# Design review: a minibinder for a Bacteroidota restriction endonuclease

The target is a restriction endonuclease from Bacteroidota, or possibly one domain of it. Its site is a largely hydrophobic stretch of strands flanked by helices and loops, and the 70-residue helical binder lays its fourth helix across it. All structures and binding effects described here come from computation, and none has been measured in a laboratory.

Target sequence: MTEKFENLEVVSEWRAFTGMNYQYSPRVDIAVGPFSVAPGPNRTAEYNEIIQRPLIESFLRNIYDAHIENIGEEWLNEINIPDFDILIRKNKNARCLMSIEIENSSTRKHIMGSMINAASLGRVGIGIAYNDSVLRTFIRMLNYMGFLKRVEKNAYDTTNFLIVTKEQFQEIVNQNI

Starting binder: MSLKEKIYIELLKRKKTSREIAELFIEVFSNDGSSETKEIFENISKKNLRNIVFLFMENLMDEEEEEEKQ

Backbone model:
């Protein structure tokens, strides 16, 4: 039996670590497979193949372009944003293809937690901001995480996390239908 | 209550497949950029937005799987 099964499953309220004893398993709002529920297999090669598919690449590039637009000139000198091809390949230990967090509260701790979870678990993390206040908080926290890493106060890499508004997300999906 | 709100509420009440829900939502919201449509989306609850994002992603992945079969 040599046939590989690919499953682009979408799951709500997904948890990556339910198979590990004594391990906290954070929940992401929406996750896109293939999945590697710990101690499951490394799926880096599968993710590398999937992100090259035209529909997936187009969707991710549109999200990336919206993210760049949201950061804007004010933050582009402060926030390290990798080139698209680098960004979508950085997380070699991802447990899902995409991890999506939706935020309607500007609470800094909550947004930072969502960002860390999504960036850690997904090949690409996506934050959907309910409004402009949440959008600005996402951007400030992305900058803060970059700063903490640069001064060696933490090891979290959040540079694979992309920020869009709910309106931008809707527009992008409508373009891909 | 507007027609779009009625359709959205019906989507939430019914046990439909993710594809059917995504198709109805796309039909309702992609046909205009009216101020009424924008107002409904601006006032959407987080729970309902999460359901909509789920449906959008499921529709996108379903289309990708169909193209890969060729």

Every mutation is in the binder, and each round is compared with the running best.

## The fourth helix beside target F59 and R53

Round 1 tries L60M, replacing a leucine that rests on target F59. It seems that L60M, when placed in the starting design, is very unfavorable to predicted binding. No reliable pose emerges, so new contacts cannot be read. Methionine is also hydrophobic, which suggests that leucine's branched shape matters here.

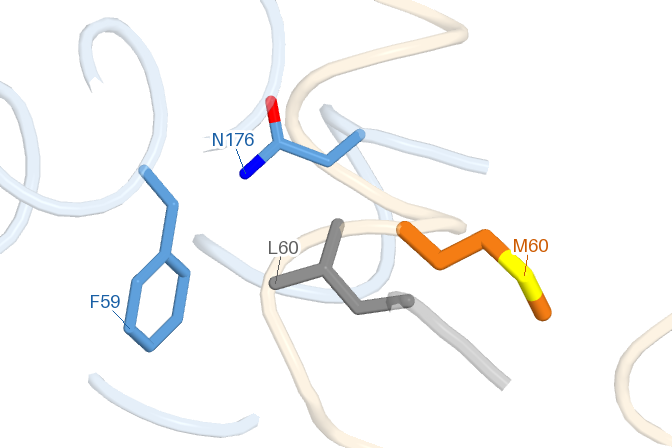
L60M overlaid on the earlier pose near target F59 and N176, with the old side chain gray, the new one orange and target residues blue. Each close-up shows one of several predicted models, with close polar atoms joined by dashes; a bond that most other predictions lack is treated as absent in the text.

Round 2 makes E64S, where the glutamate lies against target L8, R53, L55 and I56. What E64S does, basically, is boost predicted binding, and it is carried forward. Serine hydrogen-bonds to target R53 and still touches I56, while binder L60 gains target L55. A small polar group probably suits this partly hydrophobic spot better than a long charged one.

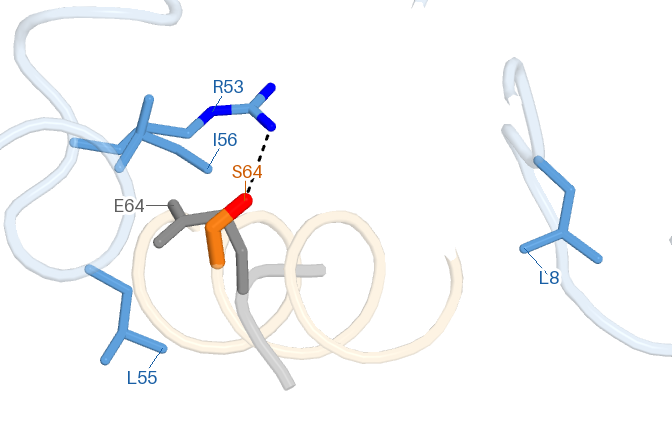
E64S with target L8, R53, L55 and I56.

Round 3 combines E10K+L60D. Binder E10 touches target F5, and binder L60 now sits on target L55, I56 and F59. Predicted affinity turns out far lower, and the pair is dropped. The complex cannot be modelled with confidence. A charge in leucine's oily surroundings is the likely problem, though E10K is not tested alone.

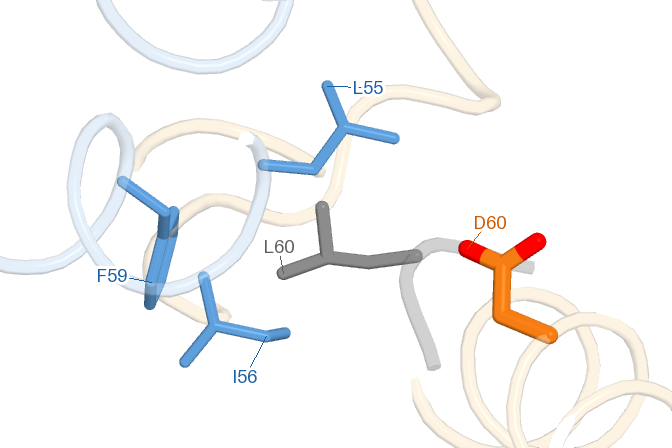
L60D overlaid on the earlier pose beside target L55, I56 and F59.

## The flanks and the strand face

Round 4 tries V28I. This second-helix valine leans on target Q170 and hydrogen-bonds to it through its backbone. There is reason to expect that V28I makes binding neither stronger nor weaker, so valine stays. Isoleucine still touches Q170 but lacks the hydrogen bond, and the extra carbon apparently offers little.

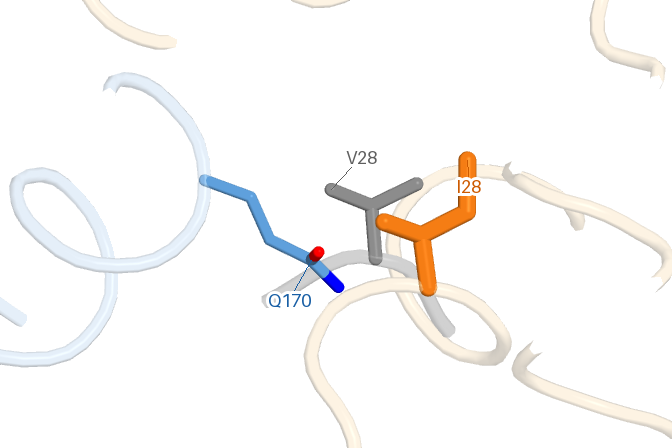
V28I beside target Q170.

Round 5 pairs R14K+E58I, at residues that touch target F5 and V10 respectively. What the pair does to modelled binding is leave it about as is, and neither mutation is kept. Binder K14 has no lasting target contact, while I58 still meets target V10. Both positions may be tolerant, though opposing effects could cancel.

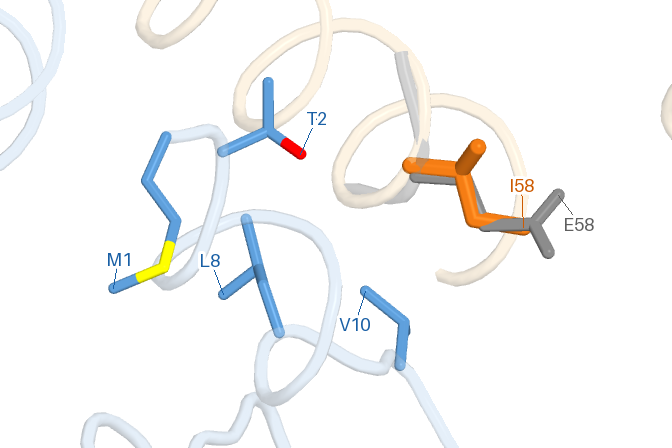
E58I with target M1, T2, L8 and V10.

Round 6 introduces L49W+F54W. Binder L49 contacts target I102 and K166, and binder F54 covers target V10, V11, S12 and I30. The pair seems unfavorable to predicted binding and is set aside. W49 additionally reaches target Y130, F169 and Q170, and W54 hydrogen-bonds to the target V10 backbone. However, binder V28 and F29 lose target Q170 and V173, so the added bulk may displace the second helix.

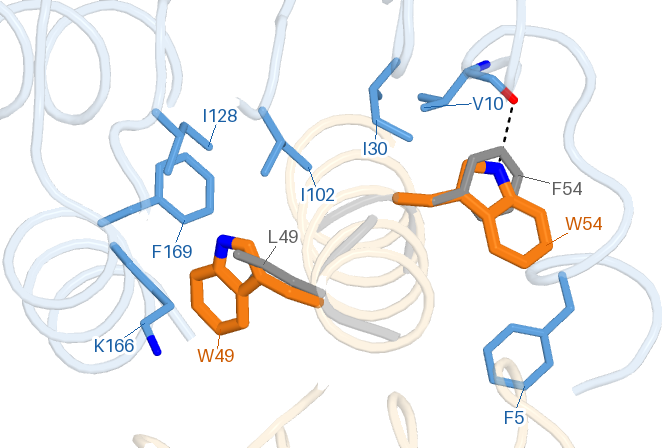
L49W+F54W among target V10, I30, I102, K166 and F169.

Round 7 makes K4A, shortening a first-helix lysine that touches target I177. In the model, K4A basically leaves binding as it was, and it is not retained. Alanine makes no steady contact with the target, suggesting that the lysine contributes little.

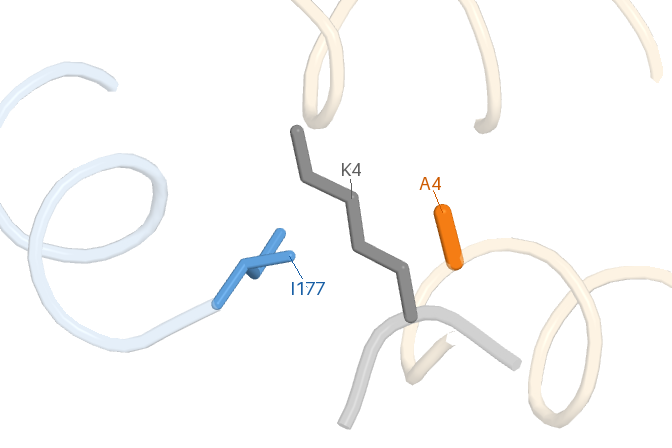
K4A near target I177.

Round 8 tries N59Y, at a fourth-helix asparagine with no persistent target contact. Computed affinity following N59Y turns out higher, and it joins the running best. Tyrosine reaches target I177, as binder I7 now does too, and binder F29 gains target F169. The ring probably extends the hydrophobic interface, outweighing contacts lost with target I30 and I100.

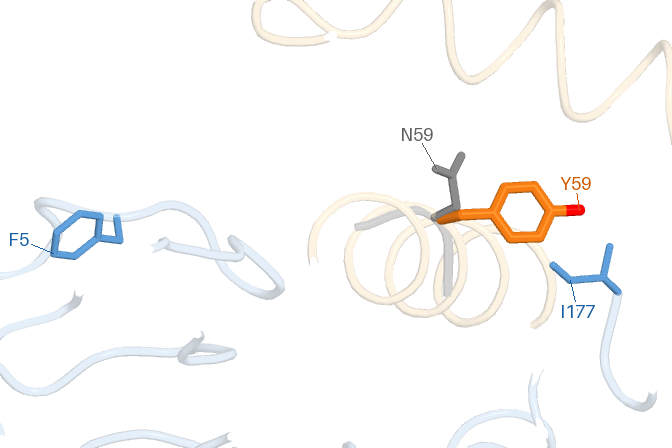
N59Y with target F5 and I177.

## The central pocket and the target's K166 helix

Round 9 combines F41L+M57F. Binder F41, in the third helix, lies on target K166, E167 and Q170, with a backbone hydrogen bond to K166. Binder M57 sits among target V10, V32, F59, M98 and I100. There is reason to expect that the pair makes binding stronger, and both mutations are carried forward.

L41 preserves the old contacts, while F57 adds target F169 to its set. The backbones of binder F29 and N31 gain hydrogen bonds to target N174. A rigid ring may fill the pocket better than methionine, but the credit cannot be divided between the mutations.

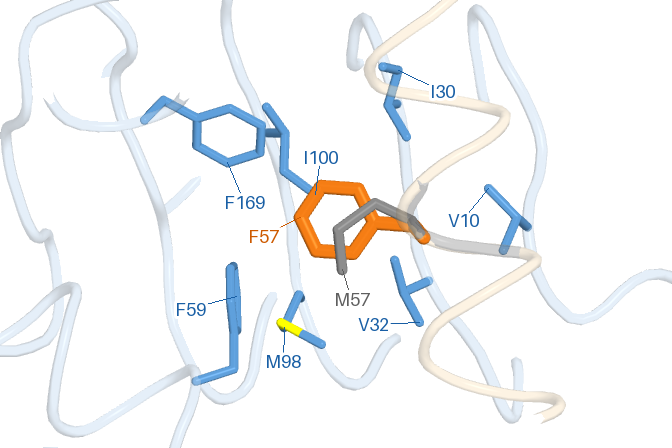
M57F among target V10, V32, F59, M98, I100 and F169.

Round 10 makes E63L, at a glutamate that only grazes target L55. Its predicted effect is to leave binding essentially as is, so glutamate remains. Leucine comes no closer to real packing, probably because this position lies too far out for hydrophobicity to pay.

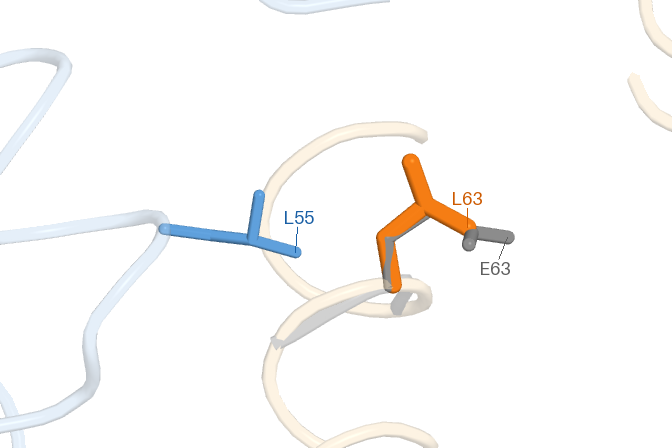
E63L near target L55.

Round 11 tries L41H, replacing the leucine on target K166, E167 and Q170. In the running best, L41H seems strongly unfavorable to predicted binding, and it is discarded. Histidine keeps those neighbors and adds a hydrogen bond to the K166 backbone, but binder F29 loses target N174 and binder I44 loses K166. These shifts hardly explain so large a drop. Perhaps a polar ring is costly to bury where leucine and phenylalanine both fit.

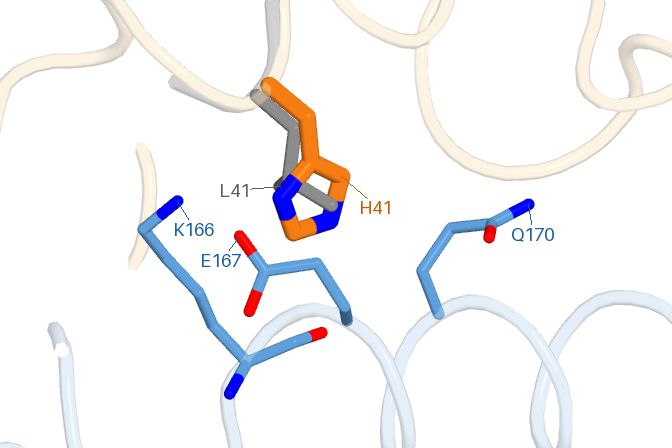
L41H with target K166, E167 and Q170.

Round 12 makes F56Y, at a ring surrounded by target F59, F169, V173 and I177. What F56Y does, basically, is sharply reduce predicted binding, so phenylalanine stays. No trustworthy binding arrangement is found. The added hydroxyl probably lacks room or a hydrogen-bond partner in this nonpolar pocket.

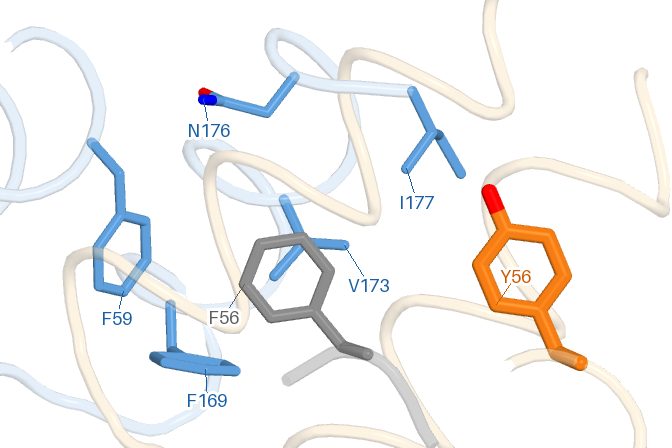
F56Y overlaid on the earlier pose among target F59, F169, V173, N176 and I177.

## The strand edge and the rim

Round 13 tries F54H, changing the ring over target V10, V11, S12 and I30. Predicted affinity turns out about unchanged, and the mutation is not adopted. Histidine gives up target I30 but hydrogen-bonds to S12 and the V10 backbone. At this strand edge, polar bonds appear to make up for lost packing.

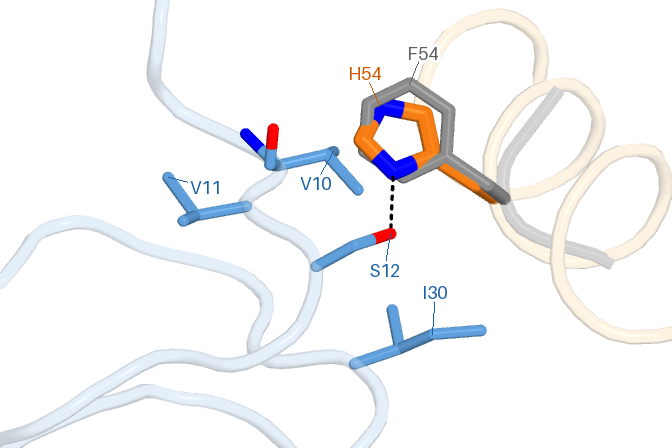
F54H with target V10, V11, S12 and I30.

Round 14 pairs L41F+E67D. Binder L41 lies on target K166, E167 and Q170, while binder E67 touches target P54 and L55 and hydrogen-bonds to the L55 backbone. The pair is expected to make binding weaker and is dropped. F41 keeps leucine's contacts, but the shorter D67 loses P54 and the hydrogen bond. Binder F29 also loses target N174. Either mutation could be responsible.

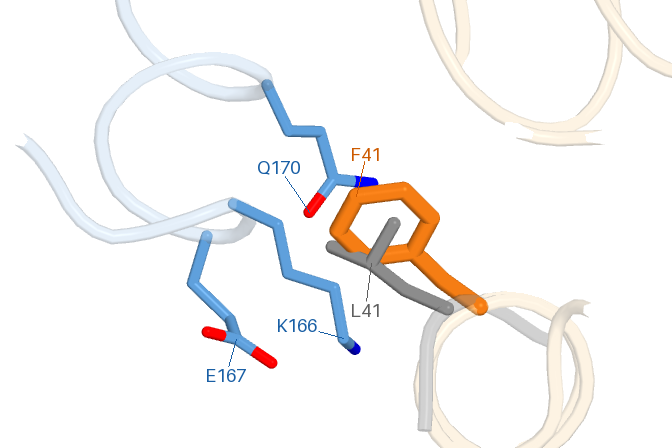
L41F with target K166, E167 and Q170.

Round 15 makes S64R, replacing the serine that hydrogen-bonds to target R53 and touches I56. What S64R does to computed binding is weaken it, so serine is retained. Arginine merely brushes target M1, and binder E67 loses target P54 and its bond to L55. As with glutamate, a long side chain seems ill suited here, and target R53 may also repel the positive charge.

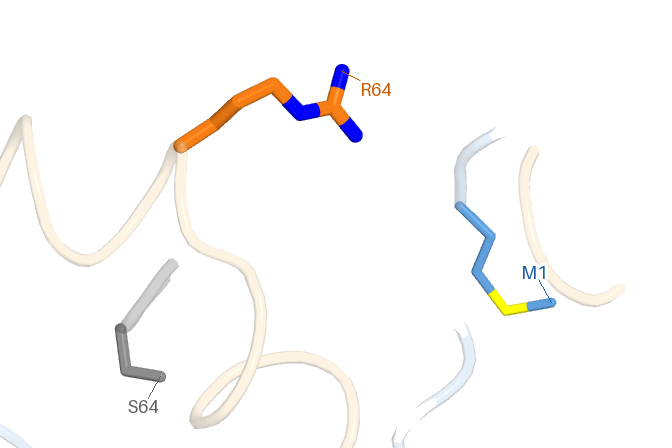
S64R near target M1, with the old binder overlaid on the new pose.

Round 16 combines F29L+R50D. Binder F29 rests on target F169, Q170 and V173, with a backbone hydrogen bond to N174, and binder R50 lies across target I30 and I102. The pair seems highly unfavorable to predicted binding and is not kept. The modelling settles on no dependable pose. Leucine may underfill the ring's space, or aspartate may be repelled by target E13 and D29, which form salt bridges with R50 in the starting design.

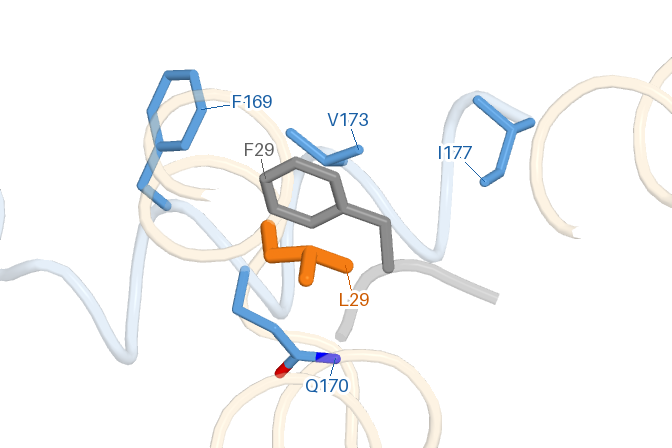
F29L overlaid on the earlier pose beside target F169, Q170, V173 and I177.

## The assembled interface

The overall best is the round 9 design, carrying F41L+M57F+N59Y+E64S. It is predicted to bind far better than the start, with a confidently modelled interface.

Final binder: MSLKEKIYIELLKRKKTSREIAELFIEVFSNDGSSETKEILENISKKNLRNIVFLFFEYLMDESEEEEKQ

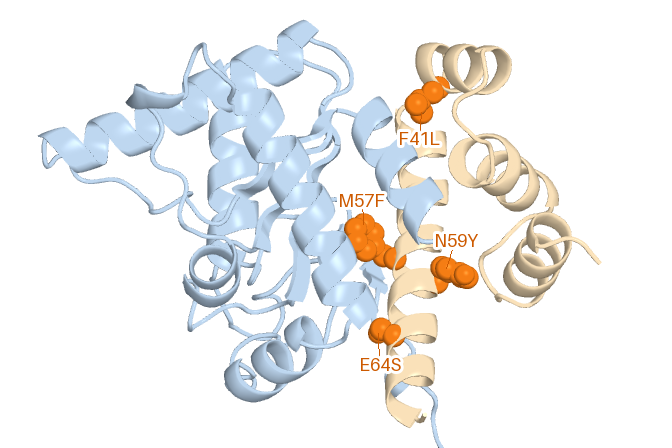
The whole final complex, with the target pale blue, the binder pale orange and side chains that differ from the start as orange spheres.

## What this target wants

The predictions favor a closely fitted hydrophobic face on the binder's fourth helix. Binder F56 and F57 sit against target F59 and F169, binder L60 covers target L55, I56 and F59, and binder L49 and V53 meet target I102. Positions 56 and 60 look especially strict, since even tyrosine and methionine, respectively, fare much worse. Phenylalanine at 57 is supported only together with leucine at 41.

Around that core, the predictions favor tyrosine at binder position 59 to reach target I177, a small hydrogen-bonding residue at 64 beside target R53, and a nonpolar residue at 41 against target K166. Binder F29, R50 and E67 are worth preserving, though each is changed only as part of a pair. Position 54 accepts phenylalanine or histidine, and the mutations tried at 4, 14, 28, 58 and 63 make little difference.

The models argue against polar groups in the hydrophobic core, histidine at binder position 41, long charged side chains at 64, and tryptophans at 49 and 54 together. Extra local contacts do not ensure better predicted binding, particularly when neighboring binder residues lose their own.